Q: A phenylalanine sits on one strand of the site on NapD, a chaperone from Paracoccus pantotrophus. How does this 87-residue minibinder meet it?

Target: MREPDRTPIQRRDILTGKLKQDSGGESRFLHISSAIVTARPDRAADLARHFATLPGTEVHAVQGAKIVLVLEGASVGEIRQPHGAISVMEGVFSANLVFEQILPADEREALS

Starting binder: SFDKNNFPLTVKDKNGNIIERLTTYKELERWAKKYDVSAEQILRILEKQDGRPATIQFEDKKKRGRDSATIKDSNGEIILHFVYRPQ

Structure prediction before any mutation:
């Protein structure tokens, strides 16, 4: 297993273009997208509570009719699937992906 | 339209204190590099503000999440959010 401290990632291994791949093994990178969900104002709190129960999904803010989510997964597809499901939920007017990032996986979060 | 010399982008820490003002794209680029985030993605959203000021607010870390920041427009509406690497 890779070391938990990824300080050497300053070498821009994300931006050098090609990822080193563990062939079919554990992902060494985490895909992270932020989404802003616009929902019926009277449903926003309930929807945010529901979103917080979904795998790979964190609620980062609720402001009026807007819910800020962070979606994470091992691939783009693991982001697109829950994003699509959220977009069609009752009371959701829209769910827009507004930021995308690829980060080294963080083993320490698994022990919390 | 958003001009690289016309935007004040105010950065606030998690307590709401102003810690930086970014007035050019070059300043935004240096700032974004410090946090390993895409200045280009931030700029795309800021261009929709037609030169109006916006605020970056660092947020408290979630127990299971990463450090994050929110960008709000001059009306206080959330227009962008991103995570960044702990430094």
């Amino acid at each position: 297993m890779r070391e938990p401290d990824r300080t050497p990632i300053q070498r821009r291994d994300i931006l050098t273009g090609k990822l080193k791949q563990d062939s079919g093994g554990e992902s060494r990178f985490l895909h992270i997208s932020s989404a802003i969900v616009t929902a019926r104002p009277d449903r926003a709190a309930d929807l945010a509570r529901h979103f917080a129960t979904l795998p790979g999904t964190e609620v980062h803010a609720v402001q009026g009719a807007k819910i800020v989510l962070v979606l994470e997964g091992a691939s783009v597809g693991e982001i697109r699937q829950p994003h699509g499901a959220i977009s069609v939920m009752e009371g959701v007017f829209s769910a827009n992906l507004v930021f995308e990032q690829i980060l080294p996986a963080d083993e320490r979060e698994a022990l919390s | 339209s958003f001009d690289k010399n016309n935007f004040p982008l105010t950065v606030k820490d998690k307590n709401g204190n102003i810690i930086e003002r970014l007035t050019t794209y070059k300043e935004l680029e240096r700032w974004a590099k410090k946090y390993d985030v895409s200045a280009e993605q931030i700029l795309r959203i800021l261009e929709k503000q037609d030169g109006r000021p916006a605020t970056i607010q660092f947020e408290d870390k979630k127990k299971r999440g990463r450090d994050s920041a929110t960008i709000k427009d001059s009306n206080g509406e959330i227009i962008l959010h991103f995570v960044y690497r702990p430094q």

A: The binder's Val37, Gln41, Ile42, Leu80 and Phe82 surround that residue, NapD's Phe99, while the binder's fifth strand hydrogen-bonds to target Ser34. All structures and outcomes here are computed expectations, and measured binding could differ.

Q: What does p.Ile42Leu + p.Glu59Met + p.Leu80Ala do?

A: It comes out far ahead in the prediction and becomes the incumbent, the design that further changes build on. On the fifth strand, Ala80 keeps target Val98 but no longer reaches Phe99. In the binder's second helix, Leu42 holds that ring and Ile45 joins it. A smaller residue 80 may let the helix settle closer, though no change is isolated.

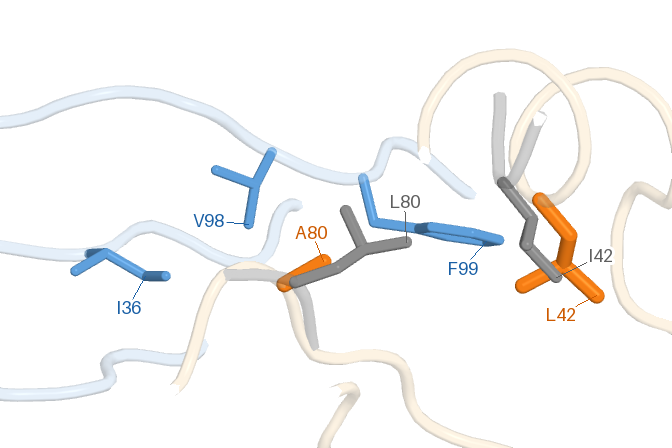
Changes p.Leu80Ala and p.Ile42Leu beside target Ile36, Val98 and Phe99, with old side chains gray, new ones orange and target residues blue. The close-ups each come from a single predicted structure, whose polar contacts are dashed; some don't hold up in repeat predictions, and the text doesn't count them.

Q: And p.Ile79Val + p.His81Pro?

A: This variant is a poorer predicted binder. Proline keeps the backbone hydrogen bond to target Ser34 but loses histidine's side-chain bonds to Ser34 and His60, and a binder loop loses its bonds to target Gln63. Those polar losses may explain it; residue 79 only grazes NapD either way.

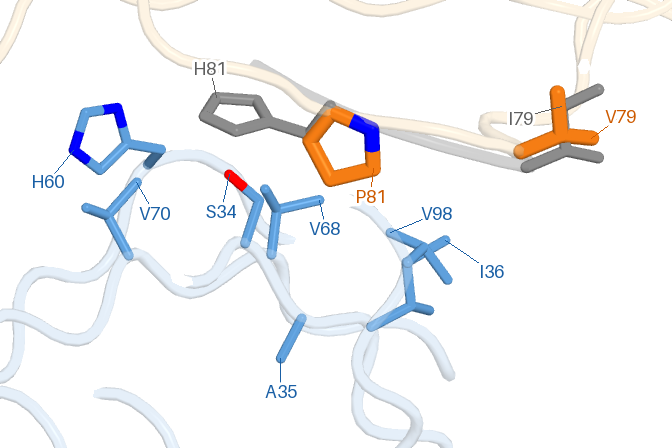
Changes p.His81Pro and p.Ile79Val near target Ser34, Ile36, His60 and Val68.

Q: How does p.Lys34Arg + p.His81Asn fare?

A: It brings a slight predicted gain, and both changes are kept. Asn81 gives up target His60 but preserves both hydrogen bonds to Ser34, while binder Ser68 now rests against His60. A compact amide plausibly suits the serine hydroxyl. Binder residue 34, in the first helix, makes no lasting contact before or after.

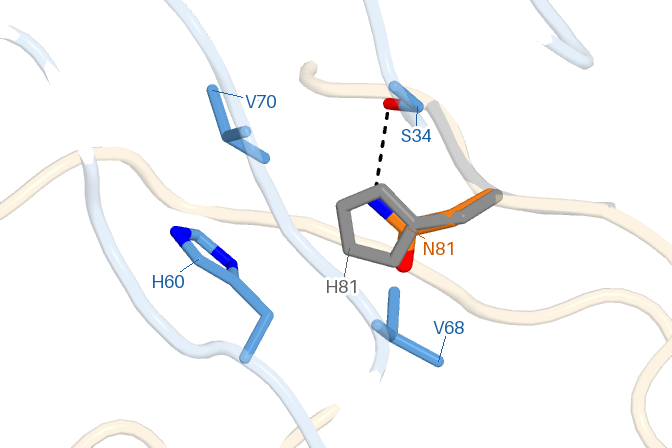
Change p.His81Asn near target Ser34, His60, Val68 and Val70, with the old binder overlaid on the new pose.

Q: What about p.Arg34Asn + p.Gln87Arg?

A: The prediction is level, so the incumbent stays. The new residues merely brush target Arg2 and Glu3. Binder Lys33 gains a salt bridge to target Asp5, perhaps offset by binder Arg30 approaching the similarly charged Arg2.

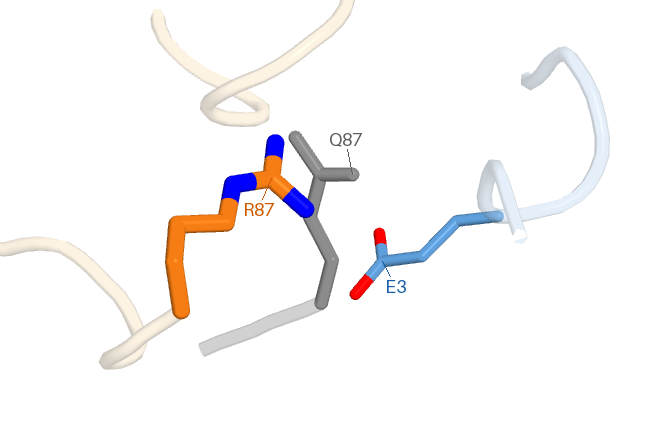
Change p.Gln87Arg beside target Glu3, with the old binder overlaid on the new pose.

Q: What follows from p.Gln41Tyr + p.Ile79Val + p.Arg85Asp?

A: A large predicted loss. The binder cannot be placed reliably, so there are no new contacts to interpret. In the incumbent, Gln41 lies against target Phe99 and hydrogen-bonds to the backbone of Glu100, whereas residues 79 and 85 hardly engage. Losing that amide is a reasonable suspect, but an unproven one.

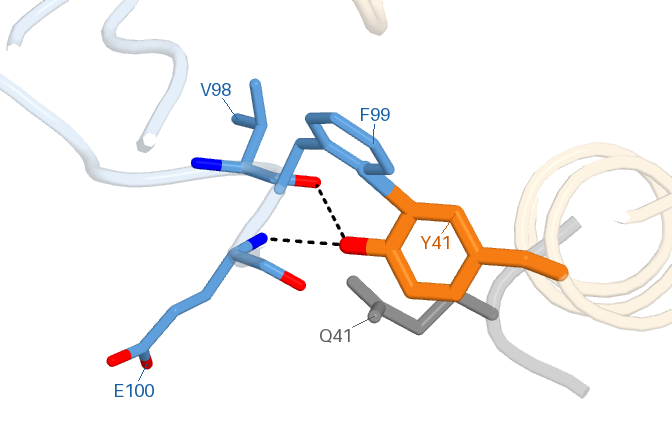
Change p.Gln41Tyr with target Val98, Phe99 and Glu100.

Q: And p.Val83His alone?

A: It comes out behind in the prediction. Val83, on the fifth strand, touches target Ile32 and Val70. Histidine retains Val70 and the backbone bond to target Gln101, but loses Ile32 as the binder shifts. A polar ring seems ill suited to this hydrophobic patch.

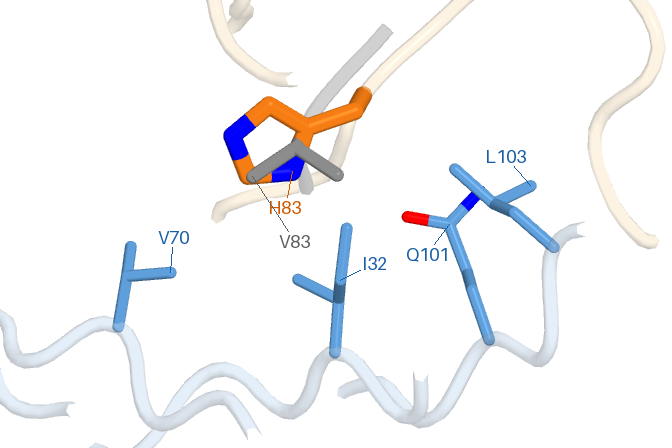
Change p.Val83His among target Ile32, Val70, Gln101 and Leu103.

Q: Where does p.Arg34Glu + p.Phe58Leu + p.Asn81Ala land?

A: Behind the incumbent in the prediction. Ala81 keeps the backbone bond to target Ser34 but loses the side-chain bond and the contact with target Val68, which may account for the drop. Binder residues 34 and 58 stay clear of NapD, although they could act indirectly.

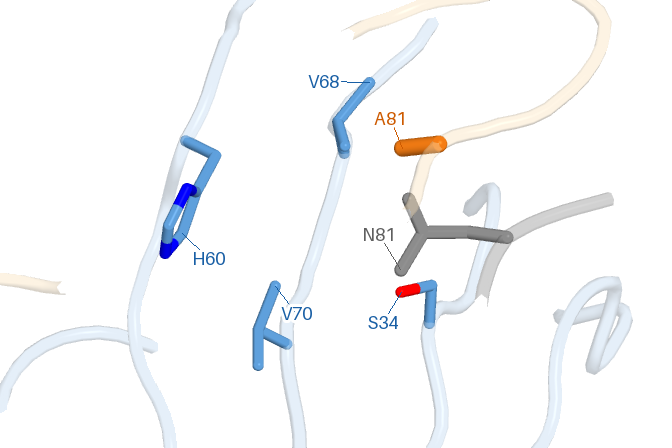
Change p.Asn81Ala near target Ser34, His60, Val68 and Val70.

Q: What happens with p.Val83Leu?

A: It is a slightly better predicted binder and the new incumbent. Leucine lets go of target Val70 but keeps Ile32 and the backbone bond to Gln101. The binder shifts, bringing its Lys61 against target His60 and its Lys63 into a salt bridge with target Glu58. Histidine produces similar loop contacts, so the difference may lie in leucine's hydrophobic contact with Ile32.

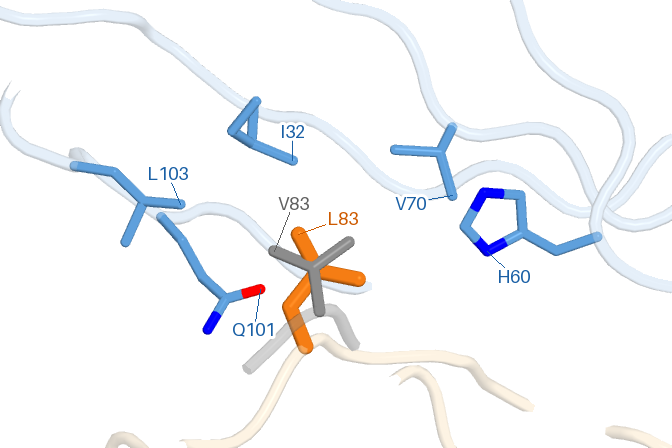
Change p.Val83Leu among target Ile32, Val70, Gln101 and Leu103.

Q: How about p.Lys63Val + p.Ile79Val + p.Asn81Pro?

A: The predicted loss is large. In the binder's loop, Lys63 forms salt bridges with target Glu58 and Glu72; uncharged valine touches only target Val70. Pro81 also forfeits the side-chain bond to target Ser34, while residue 79 remains marginal. Both polar losses probably contribute, in unknown shares.

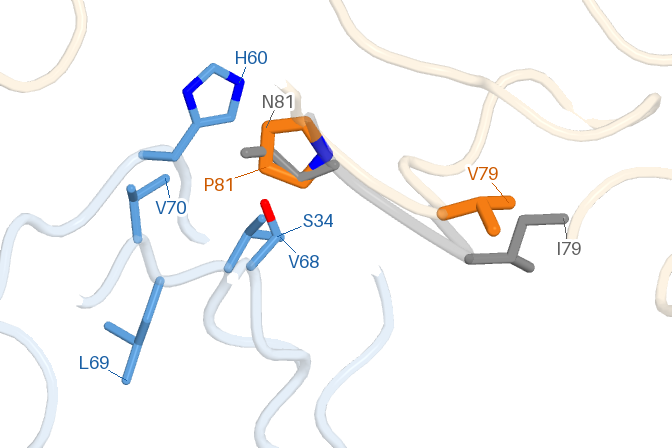
Changes p.Asn81Pro and p.Ile79Val with target Ser34, His60, Val68 and Val70.

Q: And p.Ile79Met?

A: The predicted result is essentially unchanged, and Ile79 stays. Either side chain only skims target Ile36 and Val98, so methionine's extra reach apparently finds nothing useful.

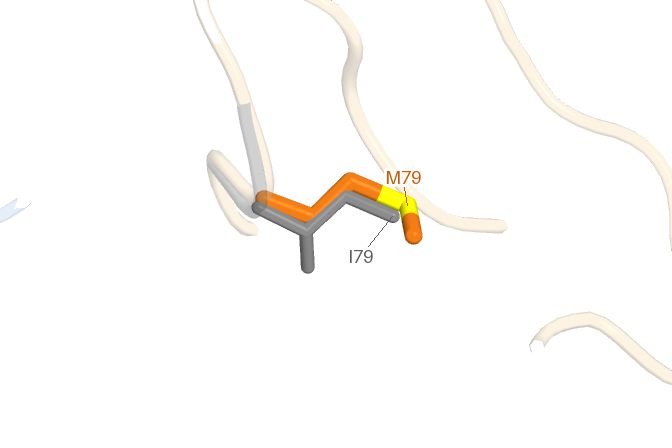
Change p.Ile79Met, with no target residue near enough to draw.

Q: What does p.Leu42Tyr + p.Lys61His + p.Gly65Asn give?

A: A far poorer predicted binder, with no dependable placement on NapD. In the incumbent, Leu42 touches target Phe99, Lys61 bonds to the backbone of target Val59, and Gly65 is peripheral. Tyrosine might crowd the phenylalanine, or the other changes might distort the loop; the contacts cannot settle it.

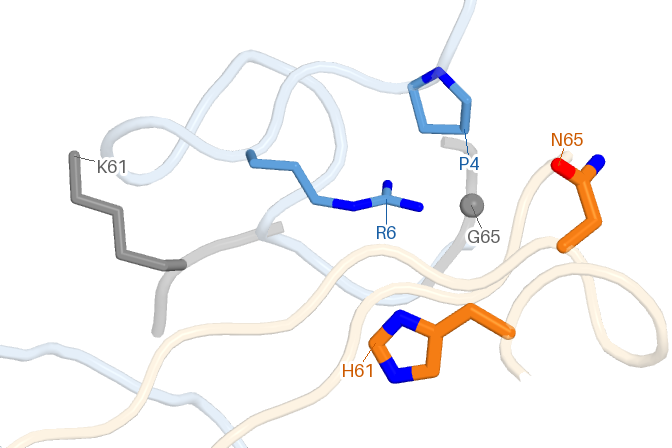
Changes p.Lys61His and p.Gly65Asn with target Pro4 and Arg6, the old binder overlaid on the new pose.

Q: What of p.Arg34Lys + p.Ser68Leu + p.Asn81Ala?

A: That is a predicted loss. Leu68, on the binder's fourth strand, still meets target His60 but cannot hydrogen-bond to it as serine does. Ala81 again lacks the side-chain bond to target Ser34, and binder Ile78 loses backbone bonds to target Gln63 and Lys66. With binder residue 34 out of contact, the missing hydrogen bonds are the likelier cause.

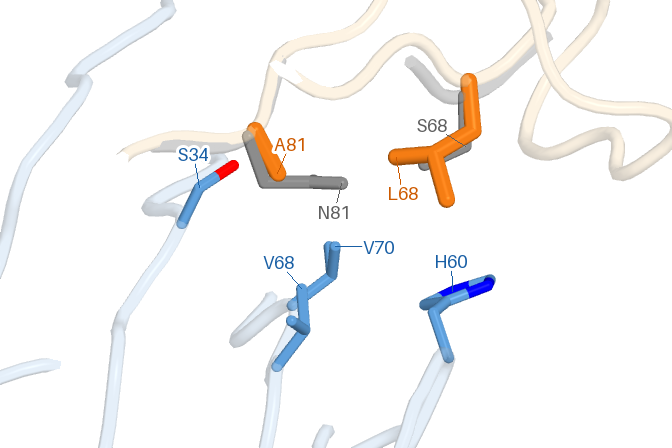
Changes p.Asn81Ala and p.Ser68Leu near target Ser34, His60, Val68 and Val70.

Q: How does p.Thr70Val compare?

A: It roughly ties in the prediction and is not kept. Both similarly sized side chains, on the fourth strand, scarcely reach target Ala61. Binder Arg64 and Gly65 gain backbone bonds to target Glu109 without evident benefit.

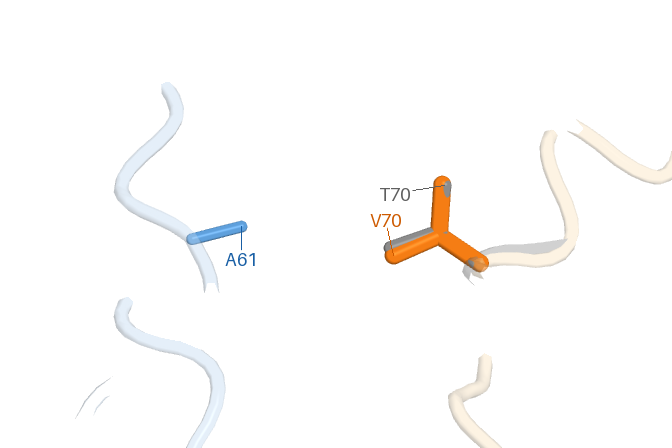
Change p.Thr70Val beside target Ala61.

Q: And p.Gln41Ser + p.Lys61Leu + p.Gly65His?

A: This variant comes out behind in the prediction. Binder Ser41 and Leu61 still touch target Phe99 and His60 respectively, but the bonds to the target backbone at Glu100 and Val59 disappear. Serine is presumably too short, and leucine's side chain has no donor. A new bond from binder His65 to target Arg108 apparently fails to compensate.

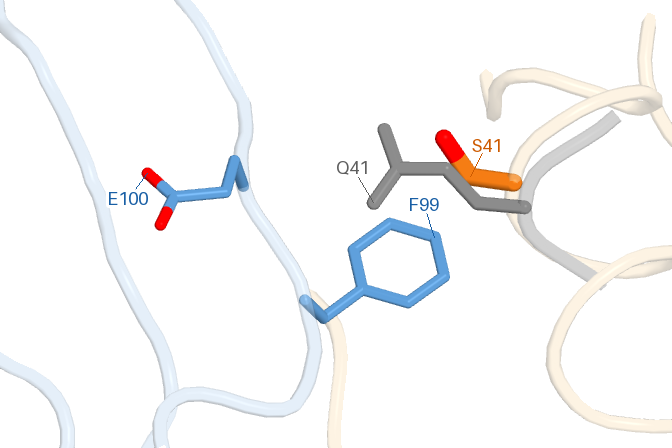
Change p.Gln41Ser beside target Phe99 and Glu100.

Q: Which design is best overall?

A: The incumbent carrying p.Lys34Arg + p.Ile42Leu + p.Glu59Met + p.Leu80Ala + p.His81Asn + p.Val83Leu. It is a far better predicted binder than the start, with a confidently modelled interface.

Its sequence: SFDKNNFPLTVKDKNGNIIERLTTYKELERWAKRYDVSAEQLLRILEKQDGRPATIQFMDKKKRGRDSATIKDSNGEIIANFLYRPQ

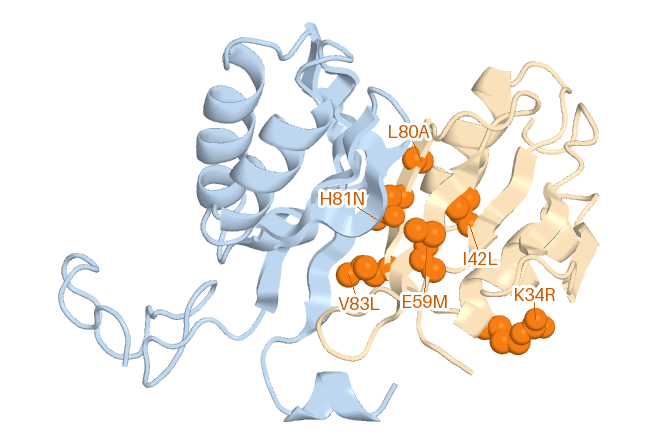
The whole final complex, target pale blue and binder pale orange, with side chains that differ from the start as orange spheres.

Q: So what does NapD want from a binder?

A: The predictions favor a hydrophobic cradle for target Phe99, built from binder Val37, Leu42, Ile45 and Phe82, with a small Ala80 alongside and Gln41 reaching the target backbone. On the binder's fifth strand, they favor a polar residue 81, such as asparagine, that bonds to target Ser34, and an aliphatic residue 83 against target Ile32, with leucine slightly ahead of valine. They also favor keeping binder Lys63 between target Glu58 and Glu72, and binder Lys61 and Ser68 as hydrogen-bonding partners around target His60.

They disfavor histidine at binder position 83, and variants with proline or alanine at 81, tyrosine at 41 or 42, or those polar contacts removed. Of these preferences, only the one at 83 rests on single changes; the rest are inferred from contacts and combined changes.